# Varying a minibinder against a DUF2591 domain-containing protein

The target is a DUF2591 domain-containing protein from Burkholderiales.

Target sequence: MNVADLEGPLLDYWVARAAQLPKPRVDDGFCWIEEPACDGDPAGALEAAFAPSTDWTHGGPFIERALICIGYSDAHAWGAGPTGEAPQFRAYGATPLVAAMRFYVANRFGSEVPDEDQPAAD

Starting binder sequence: QSLADRVRRQLRAQGVEVPERQFAELIRYLRRHIAAFGASDTSKLTLVVRVADVDGDDDDGDYYRITAYAYLPSGAFVVLRFYVPRPPAQ

All structures and binding outcomes here are computed predictions, and none has been checked by experiment.

Candidate 1. Changing the binder's arginine 32 to tyrosine and histidine 33 to tryptophan seems highly unfavorable to predicted binding. In the starting design both sit in helix 2, where Arg32 grazes target Cys38 and His33 rests against target Glu35. The variant cannot be placed reliably on the target. Two large rings may crowd this spot, but their effects cannot be separated.

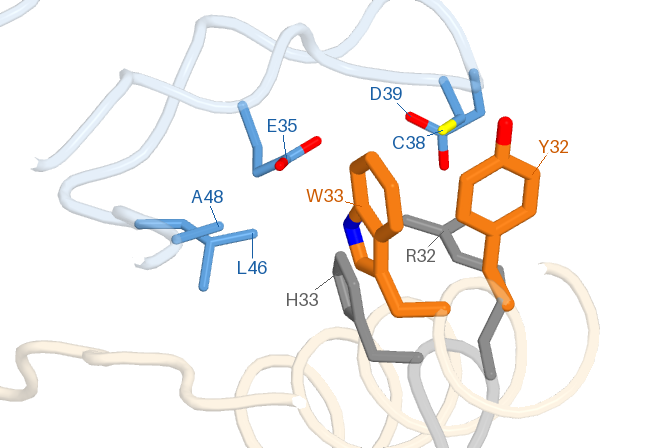
Arginine 32 to tyrosine and histidine 33 to tryptophan near target Glu35 and Cys38, with old side chains gray, new ones orange and target residues blue. The close-ups each come from a single predicted structure, whose polar contacts are dashed; the text follows the consensus of the predictions, so the two can differ.

Candidate 2. Should arginine 28 be changed to threonine, recognition of the target is predicted to stay about the same. Neither side chain makes lasting contact from this helix 2 position, which probably explains the indifference. The starting design is kept.

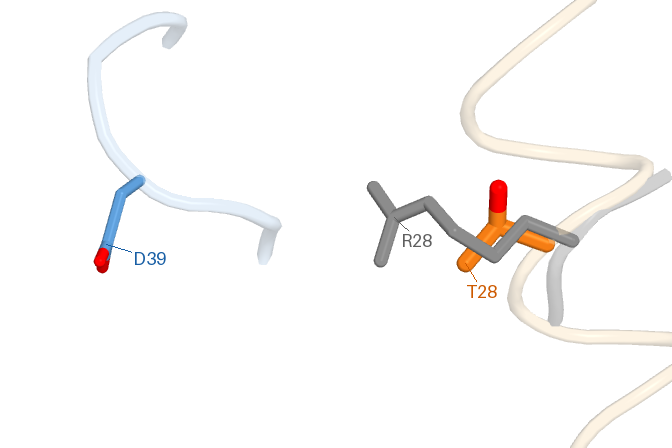
Arginine 28 to threonine, with target Asp39.

Candidate 3. Given histidine 33 to methionine and leucine 80 to phenylalanine, the variant is expected to fall short of the best design so far. Met33 gives up the histidine's contact with target Glu35. In binder strand 3, Phe80 reaches target Leu46 as well as Ala48, but the wider contact brings no net benefit.

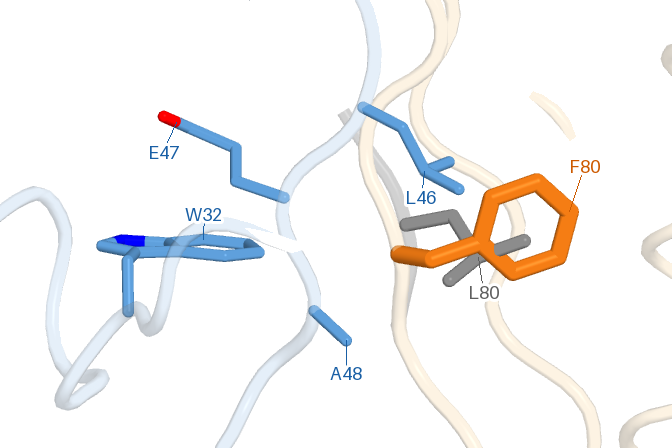
Leucine 80 to phenylalanine, with target Leu46 and Ala48.

Candidate 4. The variant with arginine 81 to valine and tyrosine 83 to asparagine is predicted to bind far more weakly than the best design so far. In binder strand 3, Arg81 forms salt bridges with target Asp27, Asp28 and Glu47 and lies against Trp32. Binder Tyr83 touches target Ala45 and hydrogen-bonds to Glu47. The shorter replacements probably cannot serve this acidic patch, and no dependable bound arrangement emerges.

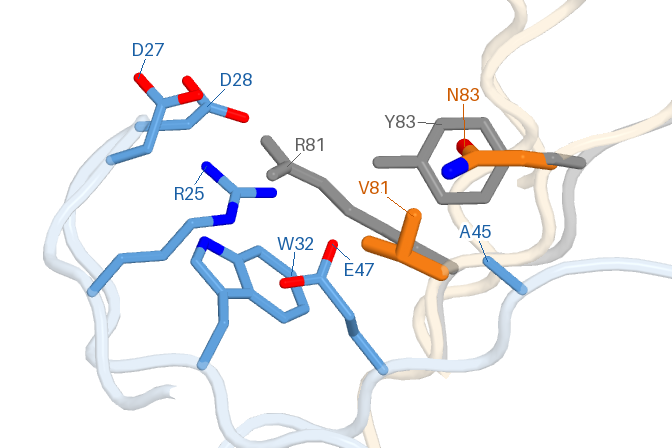
Arginine 81 to valine and tyrosine 83 to asparagine, with target Asp27, Asp28, Ala45 and Glu47.

Candidate 5. Changing phenylalanine 37 to tyrosine and arginine 81 to phenylalanine appears very unfavorable to computed binding. Binder Phe37 normally meets target Thr57, but the variant's position is too uncertain to assign contacts. The likelier cause lies at binder position 81, where a neutral ring cannot form salt bridges.

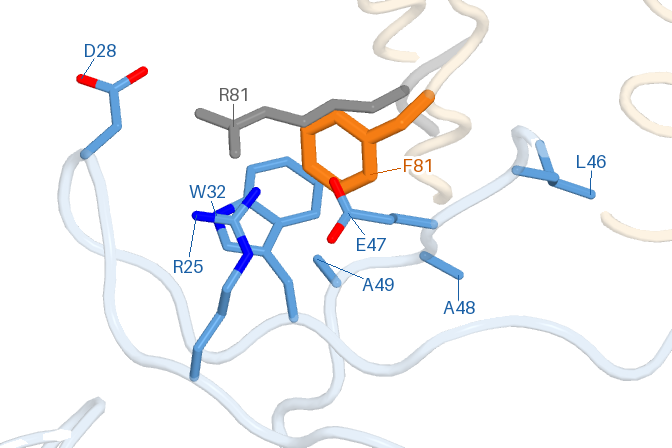
Arginine 81 to phenylalanine, overlaid on the earlier design's pose, with target Asp28, Trp32 and Glu47.

Candidate 6. If histidine 33 alone is changed to leucine, modelled recognition deteriorates. Leu33 only brushes target Ala48 and leaves Glu35, and a new contact between binder Phe77 and target Phe30 does not compensate. This suggests that a polar side chain suits the acidic neighbor better.

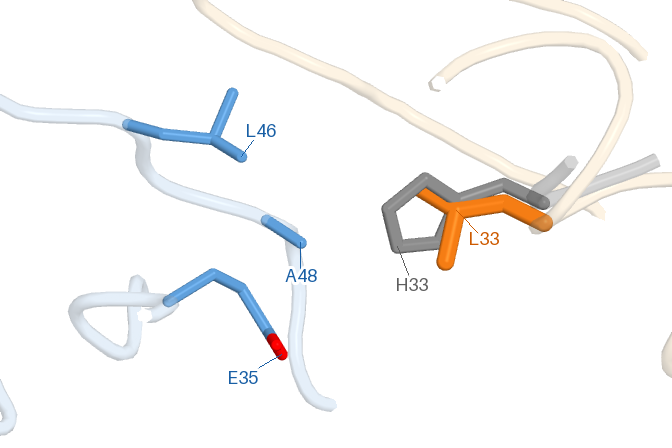
Histidine 33 to leucine, with target Glu35 and Ala48.

Candidate 7. With arginine 32 to alanine and arginine 81 to methionine, expected binding falls far below that of the best design so far. No reliable complex results. Binder Arg32 had only a glancing contact with target Cys38, so suspicion rests on Met81, which is long and flexible like arginine but has no charge.

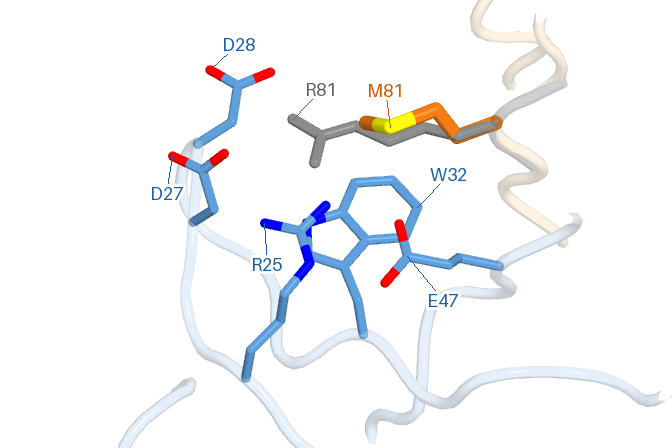
Arginine 81 to methionine, with target Asp27, Asp28 and Glu47.

Candidate 8. The variant carrying histidine 33 to arginine and valine 79 to alanine is a weaker predicted binder than the best design so far. Binder Arg33 and Arg65 gain salt bridges to target Glu35 and Asp27, respectively. In strand 3, Ala79 keeps the backbone hydrogen bond to target Ala49 and the contact with Trp32, but loses valine's packing against Phe30 and Ala49. That loss may outweigh the added charge pairs.

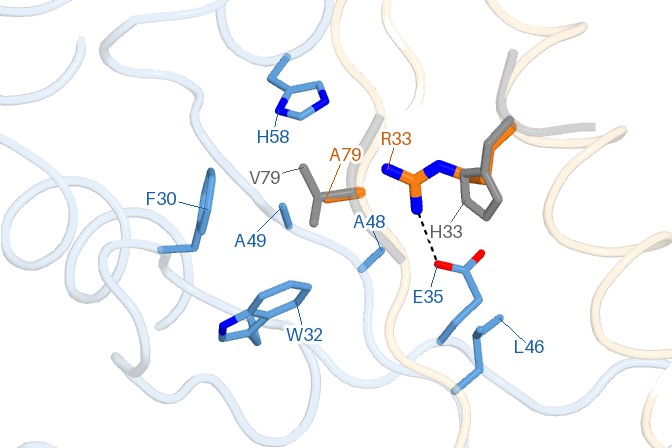
Valine 79 to alanine and histidine 33 to arginine, with target Phe30, Trp32, Glu35 and Ala49.

Candidate 9. Arginine 81 to lysine, placed in the best design so far, seems unfavorable to predicted binding. The charge is preserved, yet the binder no longer settles convincingly on the target. Arginine's broad, flat guanidinium group probably bridges target Asp27, Asp28 and Glu47 in a way that lysine's amine cannot.

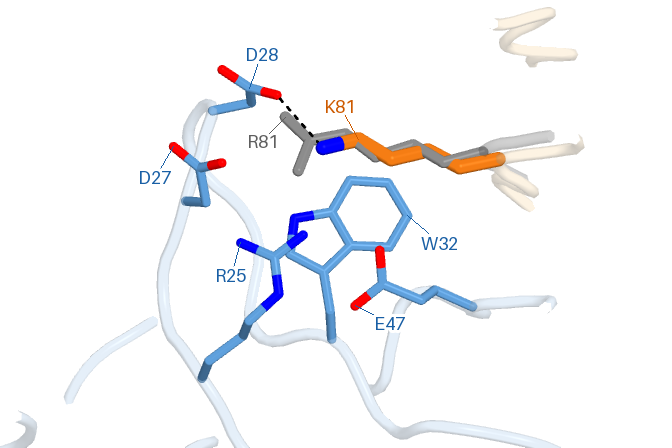
Arginine 81 to lysine, with target Asp27, Asp28, Trp32 and Glu47.

Candidate 10. Should phenylalanine 37 be changed to asparagine and tyrosine 69 to leucine, recognition is expected to worsen. Asn37 merely skims target Asp55 and Thr57, whereas the ring pressed against Thr57. In binder strand 2, Leu69 loses the contact with target Phe30. Either loss could account for the result.

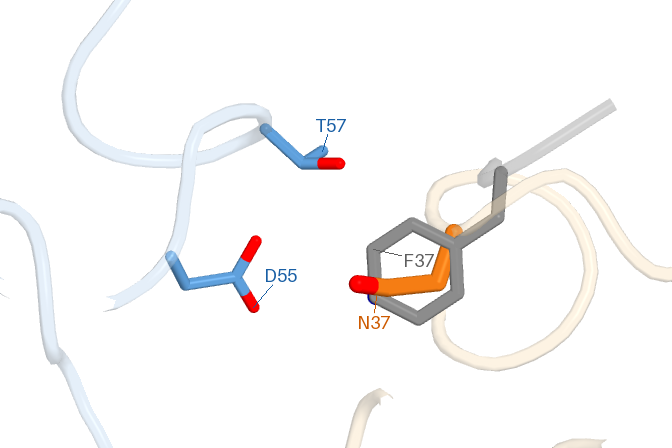
Phenylalanine 37 to asparagine, with target Asp55 and Thr57.

Candidate 11. Given tyrosine 29 to serine, the variant is expected to surpass the best design so far in binding. This helix 2 position loses most of its contact with target Leu46, and binder His33 eases away from target Glu35. In exchange, binder Arg32 forms a salt bridge with Glu35, and binder Glu25 meets target Cys38. Removing the bulky ring may let the helix seat itself better. Ser29 is carried forward.

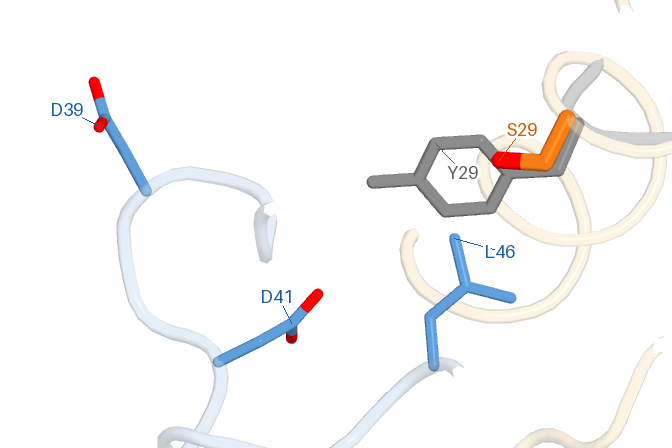
Tyrosine 29 to serine, with target Asp39, Asp41 and Leu46.

Candidate 12. The variant with histidine 33 to asparagine and arginine 81 to isoleucine is computed to be a much weaker binder than the best design so far. Its placement on the target is unresolved. Binder His33 was making only light contact, so the loss of Arg81's salt bridges to target Asp27 and Asp28 is the more plausible cause.

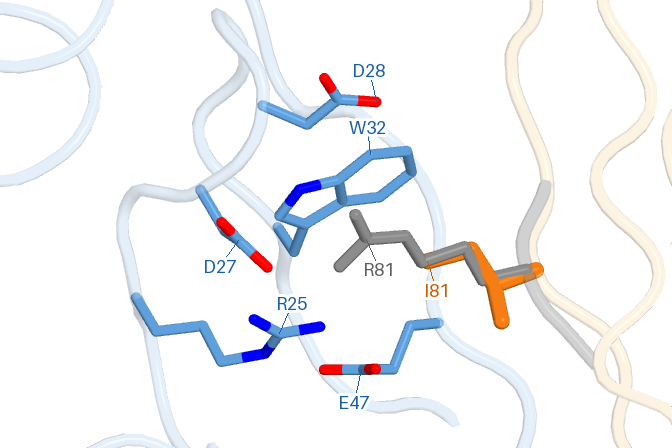
Arginine 81 to isoleucine, with target Asp27, Asp28 and Trp32.

Candidate 13. Changing serine 29 to asparagine and phenylalanine 82 to methionine looks inconsequential for predicted binding. Asn29 makes fuller contact with target Leu46 than serine does, and Met82 in strand 3 leans on that leucine as phenylalanine did. A ring appears unnecessary at position 82, but neither change is kept.

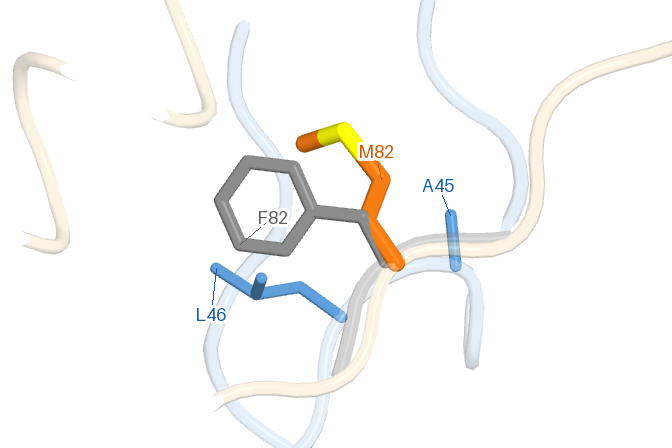
Phenylalanine 82 to methionine, with target Ala45 and Leu46.

Candidate 14. If glutamate 25 is changed to arginine and valine 79 to proline, predicted recognition deteriorates sharply. In helix 2, Arg25 gains a salt bridge to target Asp41 while binder Arg21 loses its own. Pro79 retains a backbone hydrogen bond with target Ala49 but no longer touches Trp32. Proline lacks an amide hydrogen and fits strands poorly, so it may disturb the pairing between the chains.

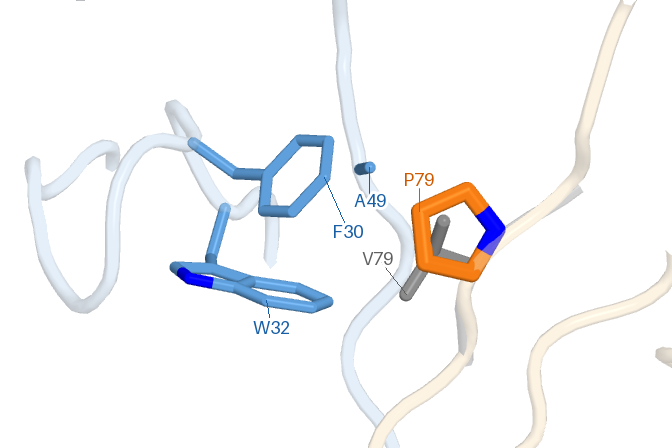
Valine 79 to proline, with target Phe30, Trp32 and Ala49.

Candidate 15. With glutamate 25 to isoleucine and phenylalanine 37 to histidine, the variant is expected to bind far better than the best design so far. Where Glu25 touched target Cys38, Ile25 lies against Asp41, removing a negative charge beside an acidic loop. Phe37 had come to graze target Thr57, whereas His37 nestles against Thr57 and Asp55 and hydrogen-bonds to the latter. Binder Ser29 also gains a hydrogen bond to target Glu35, although binder Arg21 loses its salt bridge to Asp41. Less repulsion and better polar pairing may both contribute, and both changes are carried forward.

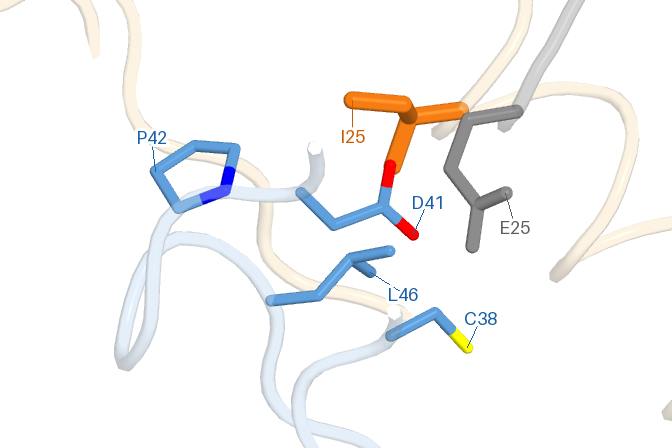
Glutamate 25 to isoleucine, with target Cys38 and Asp41.

Candidate 16. The variant with phenylalanine 77 to leucine and phenylalanine 82 to leucine is a stronger predicted binder than the best design so far. In strand 3, Leu77 still meets target Phe30, and Leu82 keeps target Leu46 while releasing Ala45. Binder Arg21 regains its salt bridge to target Asp41. The smaller side chains may fit more easily, though their own contacts do not explain the gain. Both are kept.

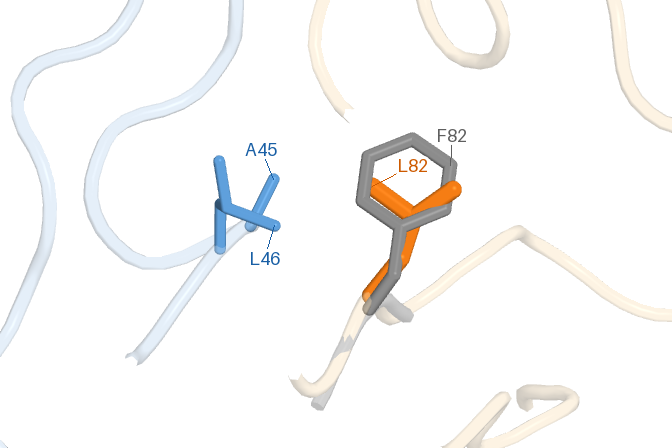
Phenylalanine 82 to leucine, with target Ala45 and Leu46.

Candidate 17. Changing leucine 80 to phenylalanine and leucine 82 to phenylalanine seems unfavorable to modelled binding. Both rings retain the leucines' partners, with Phe80 adding target Glu47 and Phe82 adding target Ala45. The extra bulk may strain the fit despite touching more of the target, and the leucines stay.

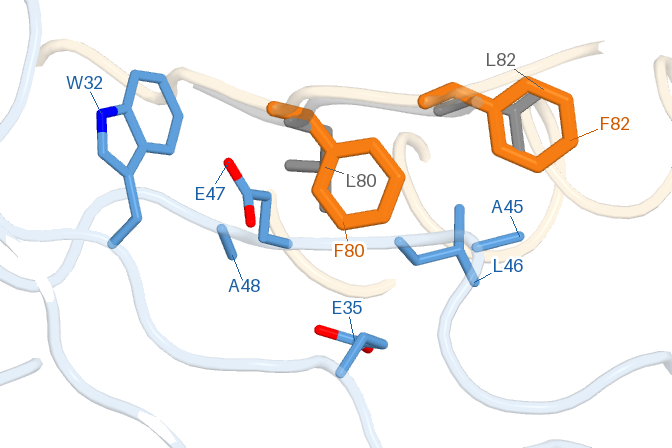
Leucines 80 and 82 to phenylalanine, with target Ala45, Leu46, Glu47 and Ala48.

The best design overall is candidate 16, predicted to bind far better than the start. It combines glutamate 25 to isoleucine, tyrosine 29 to serine, phenylalanine 37 to histidine, and phenylalanines 77 and 82 to leucine.

Final binder sequence: QSLADRVRRQLRAQGVEVPERQFAILIRSLRRHIAAHGASDTSKLTLVVRVADVDGDDDDGDYYRITAYAYLPSGALVVLRLYVPRPPAQ

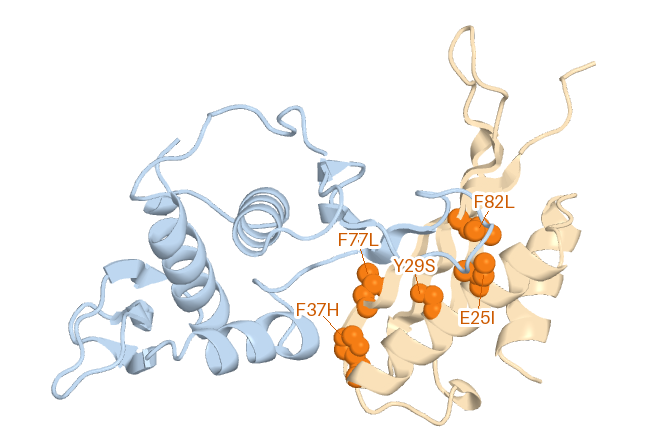
The final complex, with the target pale blue, the binder pale orange and side chains that differ from the start as orange spheres.

The predictions favor a binder whose strand 3 pairs through the backbone of positions 79, 81 and 83 with target Ala49, Glu47 and Ala45. Binder Arg81 appears central, engaging target Asp27, Asp28 and Glu47, and even lysine falls short there. Around it, the favored design sets Val79 against target Phe30 and Trp32, Tyr83 against target Glu47, and leucines at binder positions 77, 80 and 82.

Along helix 2, the predictions favor an uncharged Ile25 beside target Asp41, a small polar residue at binder position 29, Arg32 and His33 facing target Glu35, and His37 reaching target Asp55. They argue against replacing Arg81 or putting a hydrophobic residue at position 33. Less certainly, since these changes came paired with others, they also disfavor alanine or proline at 79 and phenylalanine at 80.